How does a small protein grip a site that mixes exposed backbone with hydrophobic side chains? The backbone needs hydrogen-bond partners in the right register, while the side chains need a nonpolar cover that fits their shape. Our target, an AAA+ ATPase domain-containing protein from a Nitrososphaerales archaeon, poses both problems.

The target sequence, possibly a single domain: MPRLQIKDLFGKRVVITGEVGTGKTRLLSKLIDEAALAYDSKVAVLDLAPEVQINPNTTVGASVKTYCKHLNQVNYLRPKVIYAPRVQGRNKEEVLNLASKNASTIEPLLVSLTSTPPDILFIDDLTIYLQAGKIDLLTTLISKVRTFIATAYKGKVLLDDKGSGLSELEDNMLKYLLNDSKLNILEVPL

The starting minibinder, 63 residues long: SKFDYFKLKEEYEDVYKEMQDLLKKGLITDKEAKEEYKKFFKKFGLNVDVKLYPDGDVEIIPL

Structure prediction before any mutation:
């Protein structure tokens, strides 16, 4: 597979898709570091990756914080709490409730970014917002950004939604986003 | 078996305590502890990388 470099992505809108463990966040982090060093562009990173604490000393998950070396040189935004709804919900009602809570904590950050758009916007992981978010807020933000690069889950390992319907909704919203003819998003599957 | 967060949390505590105790006593290496963590998470359907920190913190990175 050809290696992606930030210089080849300026002026483009890209969503990197794939299963857990395919290296989406690692690739995004590499591109973030390149953007942070390469030019005096306004770079924003919206970190939506769930990071689940299973005891006081152990976390499960990876975010751009795990891999980035130059994150302190960009506008880094992360909600205080991001749930993994399919994992942390005990039943279908809790799964939907946690997804809704994520959307509520993410929306103010999307509004803020829309009011003062960066030159380059990174989002890891779009899928968390797509679960219960307002797609028109997301598409509006993307439309105002010259360079957009994000990750999204596309796979079978994390599809058990405890009967909530969240996984199908998420997949449909991703397809809707990727097929938006006005945004011209390039899918890069891993 | 499917990823069951609540069962995982319940069972994880004993694994964590054992690994930290064995590491503290010098009875296993970091590499050996990482392999035991990987086996545990595989039981729950996760292939992972493991980072161990000197203060006892552990970072589990799904692959």
């Amino acid at each position: 597979m050809p290696r992606l470099q930030i210089k080849d992505l300026f002026g483009k809108r890209v969503v990197i898709t794939g299963e857990v463990g395919t290296g989406k966040t690692r690739l995004l982090s590499k591109l973030i570091d390149e953007a942070a060093l390469a030019y005096d562009s306004k770079v924003a990173v919206l970190d939506l990756a769930p990071e689940v604490q299973i005891n006081p000393n152990t976390t499960v998950g990876a975010s751009v914080k795990t891999y980035c070396k130059h994150l302190n040189q960009v506008n880094y935004l992360r909600p205080k709490v991001i749930y993994a709804p399919r994992v942390q919900g005990r039943n279908k009602e809790e799964v939907l409730n946690l997804a809704s809570k994520n959307a509520s904590t993410i929306e103010p950050l999307l509004v803020s970014l829309t009011s003062t758009p960066p030159d380059i916007l990174f989002i890891d992981d779009l899928t968390i917002y797509l679960q219960a978010g307002k797609i028109d807020l997301l598409t509006t933000l993307i439309s105002k950004v010259r360079t957009f690069i994000a990750t999204a889950y596309k796979g079978k390992v994390l599809l058990d939604d405890k009967g909530s319907g969240l996984s199908e909704l998420e997949d449909n919203m991703l397809k809707y986003l990727l097929n938006d003819s006005k945004l011209n998003i390039l899918e890069v599957p891993l | 078996s499917k990823f069951d967060y609540f069962k995982l949390k319940e069972e994880y505590e004993d694994v964590y305590k054992e690994m930290q105790d064995l590491l503290k006593k010098g009875l296993i290496t970091d590499k050996e502890a990482k392999e035991e963590y990987k086996k545990f998470f595989k039981k729950f359907g996760l292939n992972v990388d493991v980072k161990l920190y000197p203060d006892g913190d552990v970072e589990i990175i799904p692959l």

Binder V58 and I60 pair their backbones with the target stretch from N57 to G61, while the binder's first helix lies across target I54 and reaches V87 through R90. All structures and changes in binding described here are predictions, not measurements. Each design is made from the running best and compared with it, and its edits carry forward only if it takes that place.

## Design 1: D30E/P62L

Binder D30, in the second helix, has no lasting target contact; P62, in the second strand, rests on target V60 and G61. The design is predicted to bind more tightly and becomes the running best. L62 adds contact with target V20 and a backbone hydrogen bond with G61. Leucine has the backbone NH that proline lacks, and E30 stays off the interface, so P62L is the likelier cause, though it is not tested alone.

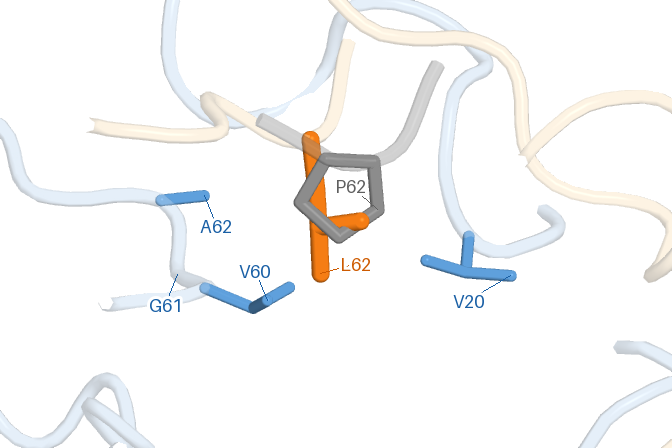
P62L beside target V20, V60 and G61, with the old side chain gray, the new one orange and target residues blue. Throughout, dashed lines are the polar contacts of just the one model drawn; only those that persist from model to model count as bonds in the text.

## Design 2: K9Y/I60S

Binder K9 lies against target I54, and the I60 side chain against target T58 and V60. Predicted binding is far weaker. The complex cannot be modelled with confidence, so there are no new contacts to interpret. Serine may strip nonpolar cover from the paired strands, but K9Y could also contribute.

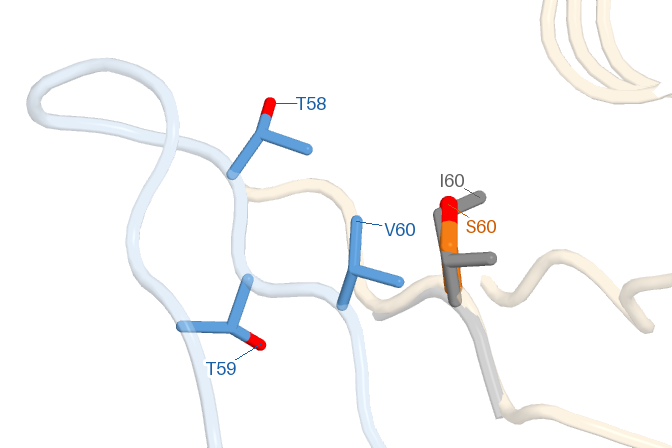
I60S with target T58, T59 and V60.

## Design 3: Y5L/E59T/I61L/L63E

Binder Y5 touches target V52, V87 and Q88. In the strand, E59 hydrogen-bonds to target T66 near the like-charged E51, and I61 touches target T66 and Y67. Terminal L63 bonds to the backbone of target G21 and T22. Predicted binding is about the same. L5 keeps tyrosine's partners, suggesting that a sizeable aliphatic group can serve there. E63 gains a salt bridge to target R26, perhaps offset by looser contacts along the strand, including the loss of L62's backbone bond.

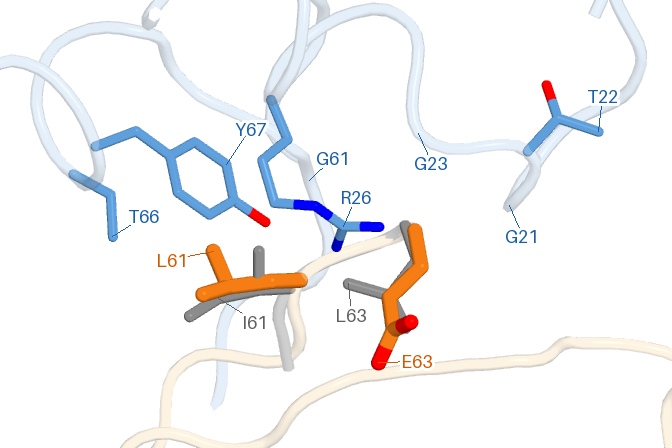
L63E and I61L near target G21, R26, T66 and Y67.

## Design 4: E13A/F41L/D57Y/L62I

Binder E13 and D57 hydrogen-bond to target N55 and N57, respectively. F41, in the second helix, covers target I54 and V60, and L62 touches target V20, V60 and G61. This combination is predicted to bind more weakly. Y57 finds a hydrogen bond to target T59, but A13 and L41 lose steady contact and I62 misses target V20. Together these losses plausibly outweigh the gains.

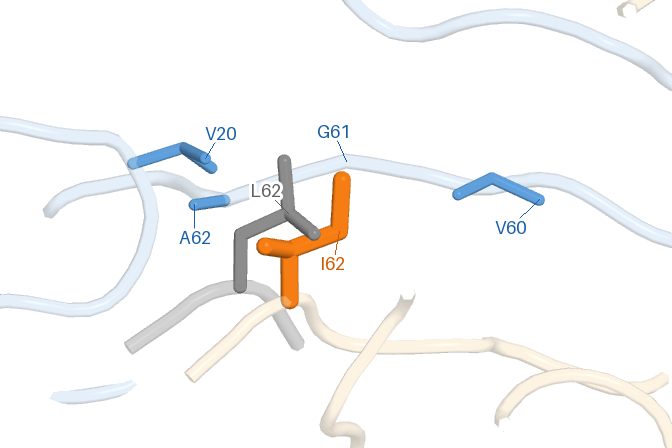
L62I among target V20, V60, G61 and A62.

## Design 5: K9D/L63Y

Binder K9 contacts target I54, while L63 holds the backbone of target G21 and T22. The prediction is for weaker binding. D9 only grazes I54, and Y63 loses the bond to T22. Lysine has a hydrocarbon stem beneath its charge, which probably suits an isoleucine neighbour better than short aspartate does.

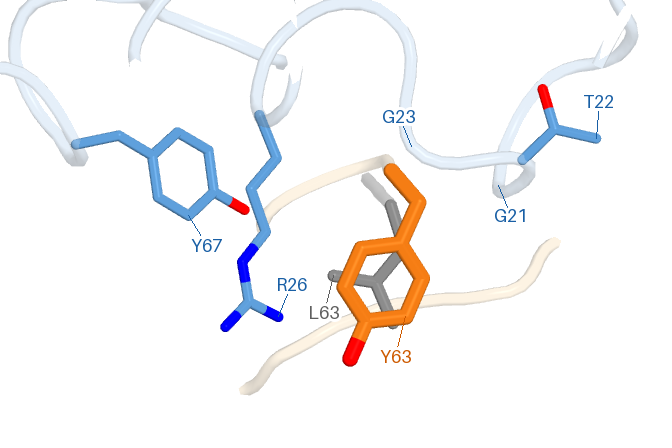
L63Y beside target G21, T22, R26 and Y67.

## Design 6: F41Y/E59Q

Binder F41 sits over target I54 and V60, and E59 bonds to target T66 close to E51. Predicted binding is essentially unchanged. Q59 removes the like-charge pairing, keeps its bond and adds another to target G61. However, Y41 makes only glancing contact and binder L62 lets go of G61, so the effects may cancel.

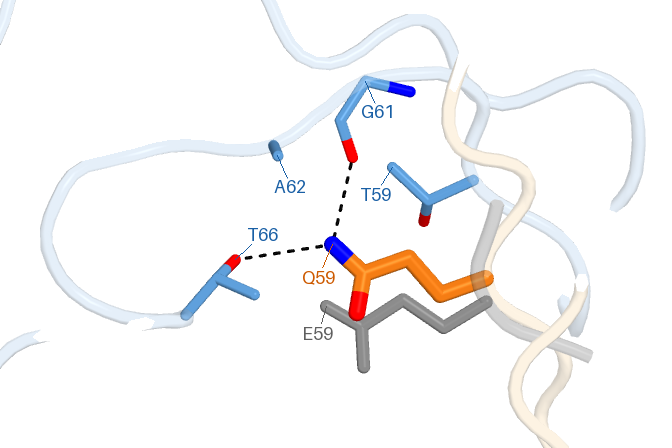
E59Q with target T59, G61 and T66.

## Design 7: Y5T/I61Q

Binder Y5 spans target V52, V87 and Q88, and I61 leans on target T66 and Y67. The design is predicted to bind more weakly. T5 reaches only V87, while Q61 gives up Y67 and hydrogen-bonds to target S63 and T66. Such bonds compete with water and may not repay the lost nonpolar contact.

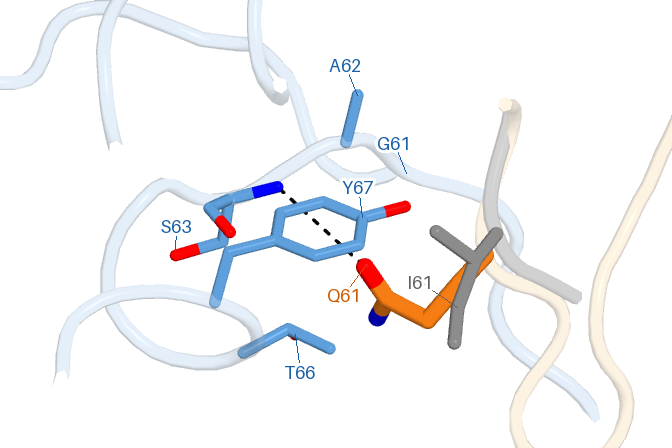
I61Q near target S63, T66 and Y67.

## Design 8: Y5K/K9E/L46I/I60V

Binder Y5 meets target V52, V87 and Q88, K9 meets target I54, and I60 meets target T58 and V60. L46, in a loop, has no stable partner. The result is predicted to bind far more weakly. K5 retains only V87, and the new valine loses target T58, while E9 still touches I54 and I46 stays clear. Poorer hydrophobic coverage at positions 5 and 60 is a reasonable explanation.

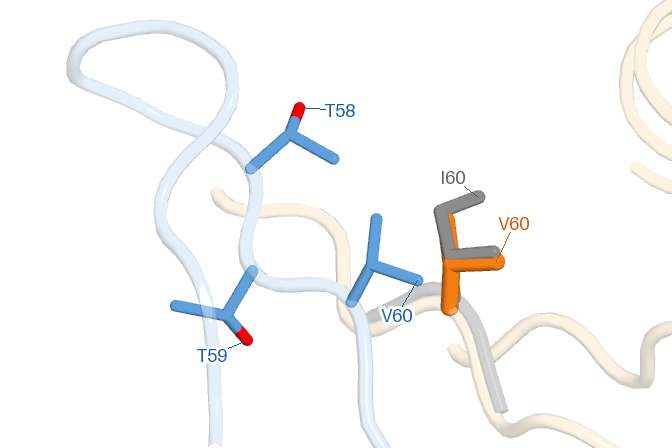
I60V opposite target T58, T59 and V60.

## Design 9: K2Y/F41M

In the running best, binder K2 in the N-terminal loop has no persistent contact, and F41 covers target I54 and V60. Tighter binding is predicted, and both edits enter the running best. Y2 reaches target V20, V157 and L158, whereas M41 keeps only V60. Binder Y5 also gains contact with target I54 and a bond to the Q53 backbone. The benefit may come from tyrosine covering an additional hydrophobic patch.

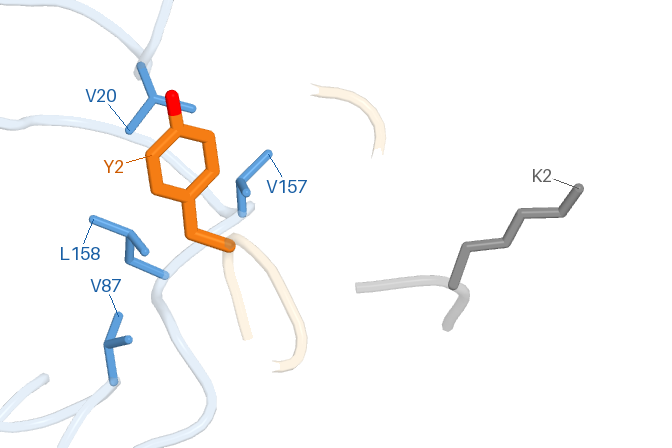
K2Y near target V20, V157 and L158, with the old binder laid onto the new pose.

## Design 10: I61L/L63V

Binder I61 now touches target T66, and L63 only brushes target R26 and Y67. This pair is predicted to bind more weakly. L61 keeps T66 and V63 bonds to the target G21 backbone, while binder Y2 trades target L158 for D160. These contacts do not explain the decline.

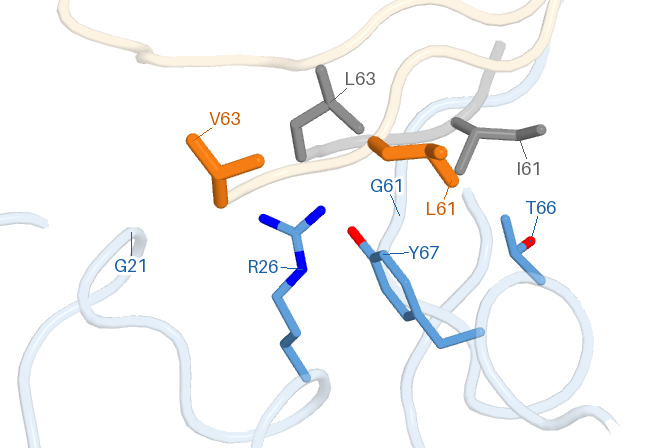
L63V and I61L with target G21, R26, T66 and Y67.

## Design 11: Y2I/Y12S/D57L/I60S

Binder Y2 covers target V20, V157 and L158. Y12, in the first helix, lies across target I54, N55 and T58, hydrogen-bonding to the last. D57 bonds to target N57, and I60 contacts target T58 and V60. Binding is predicted to be much weaker. I2 disengages, both serines miss T58, and L57 makes no hydrogen bond. S60 keeps its backbone bonds, which suggests that strand pairing needs support from the surrounding side chains.

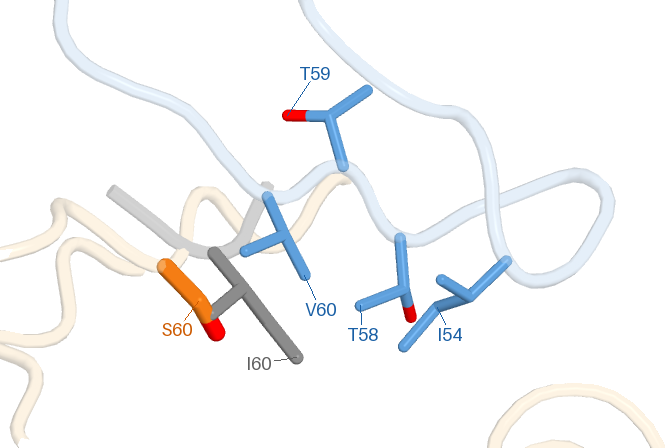
I60S near target I54, T58, T59 and V60.

## Design 12: S1F/L62I

Binder S1 skims target R86, V157 and D160, while L62 contacts target V60, G61 and A62. Predicted binding stays about level. F1 settles against target P50, V52 and A84, but I62 covers less of the target, and binder Y5 and F6 lose target I54 and G89, respectively. The new contact may simply be paid for elsewhere.

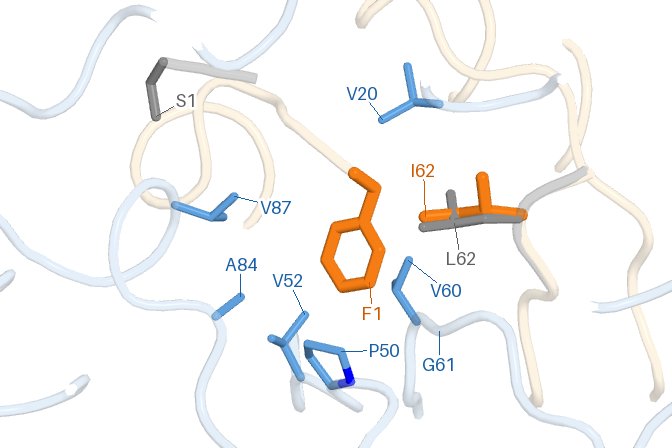
S1F and L62I with target P50, V52, V60 and A84, the old binder laid onto the new pose.

## Design 13: F3L/Q20E/M41F/D55N

Binder F3 touches target V87 and M41 touches target V60; binder Q20 and D55 have no regular partners. The design is predicted to bind more tightly and becomes the running best. L3 keeps V87, adds target L158 and forms a backbone hydrogen bond with V157. The restored F41 regains target I54, while binder E20 and N55 remain off the interface. Leucine may let the loop seat better, though its share cannot be separated from that of F41.

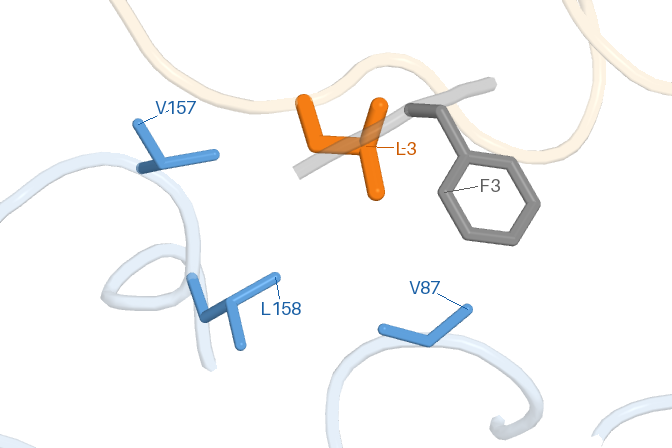
F3L beside target V87, V157 and L158.

## Design 14: Y12V/E13D/I60A/I61T

Binder Y12 contacts target I54, N55 and T58, and E13 bonds to target N55. I60 rests on target V60, and I61 on target T66 and Y67. The edited binder is predicted to bind more weakly. V12 loses T58 and the hydrogen bond to it, while the other new residues keep their partners. All four side chains are smaller, so they probably bury less surface.

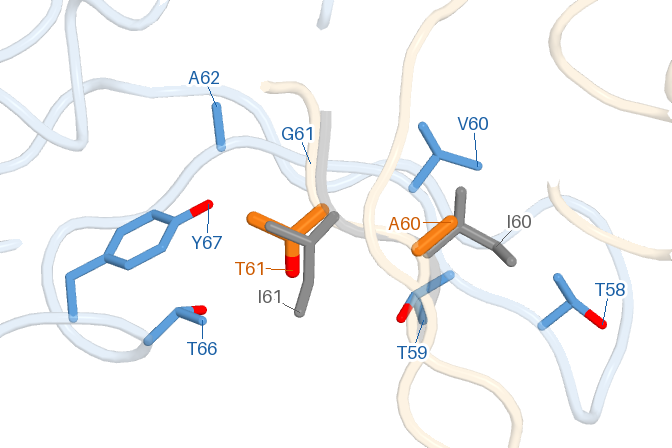
I60A and I61T with target T58, V60, T66 and Y67.

## Design 15: Y5K/V58I

Binder Y5 nestles among target V52, I54 and V87, while V58 touches target T58 and pairs with the N57 and T59 backbone. Far weaker binding is predicted. I58 preserves valine's contacts, but K5 touches only target Q88, and binder L3 loses its bond to target V157. As in design 8, a charged group seems poorly suited to this hydrophobic cluster.

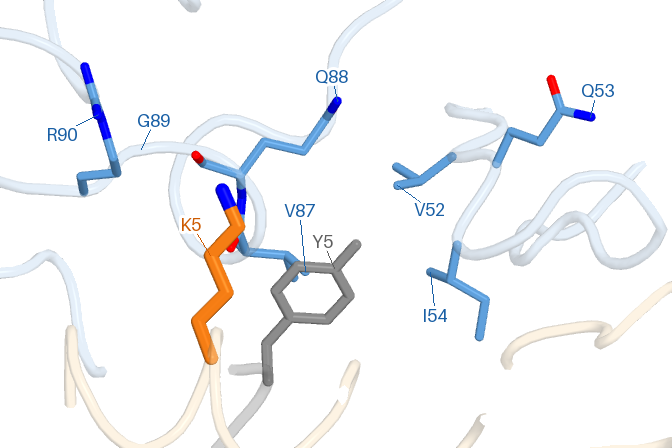
Y5K among target V52, I54, V87 and Q88.

## Design 16: F6I/V58K

Binder F6 lies along target Q88, G89 and R90, and V58 sits against target T58 in the paired strands. This design is predicted to bind more weakly. K58 maintains both that contact and the pairing, whereas I6 has no steady partner. A flat ring probably reaches this surface better than a shorter, branched side chain.

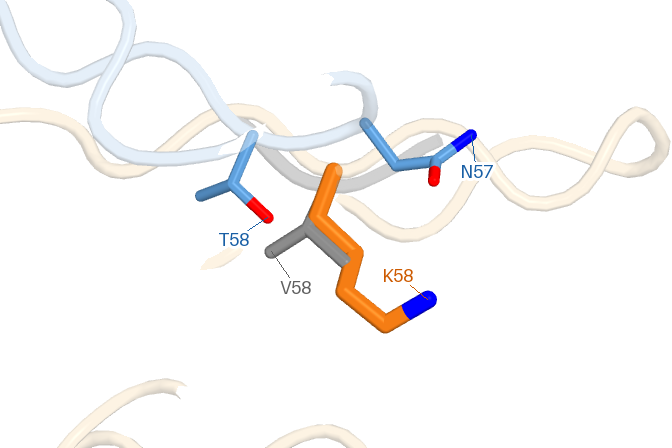
V58K beside target N57 and T58.

## What this target wants

The overall best is design 13, which is predicted to bind far more tightly than the start and has a confidently modelled interface. It carries K2Y/F3L/Q20E/D30E/D55N/P62L.

Its sequence: SYLDYFKLKEEYEDVYKEMEDLLKKGLITEKEAKEEYKKFFKKFGLNVDVKLYPNGDVEIILL

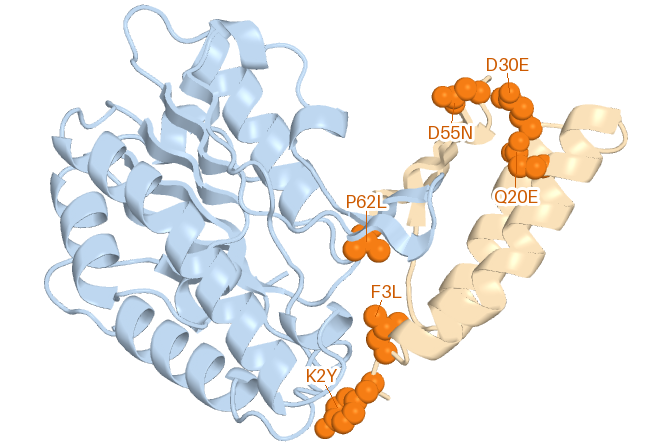
The whole final complex, with the target pale blue, the binder pale orange and side chains that differ from the start as orange spheres.

Because edits always come in groups, preferences at single positions are inferences. The predictions favor a binder strand paired with target N57 through G61 and backed by nonpolar side chains: V58, I60, I61 and, in place of proline, L62. They also favor Y2 and L3 against the target loop from V157 to D160.

In the helices, the favored pattern is a large hydrophobic residue at binder position 5, with leucine apparently tolerated, and an aromatic ring at 6. Binder K9, Y12 and F41 surround target I54, while E13, Y16 and the strand's D57 supply hydrogen bonds to target N55 and N57.

The predictions disfavor designs with lysine or threonine at binder position 5, an acid at 9, or smaller side chains at 6, 12 and 60. Extra hydrogen bonds or a salt bridge bring no predicted gain in the designs where they come at the cost of existing strand contacts.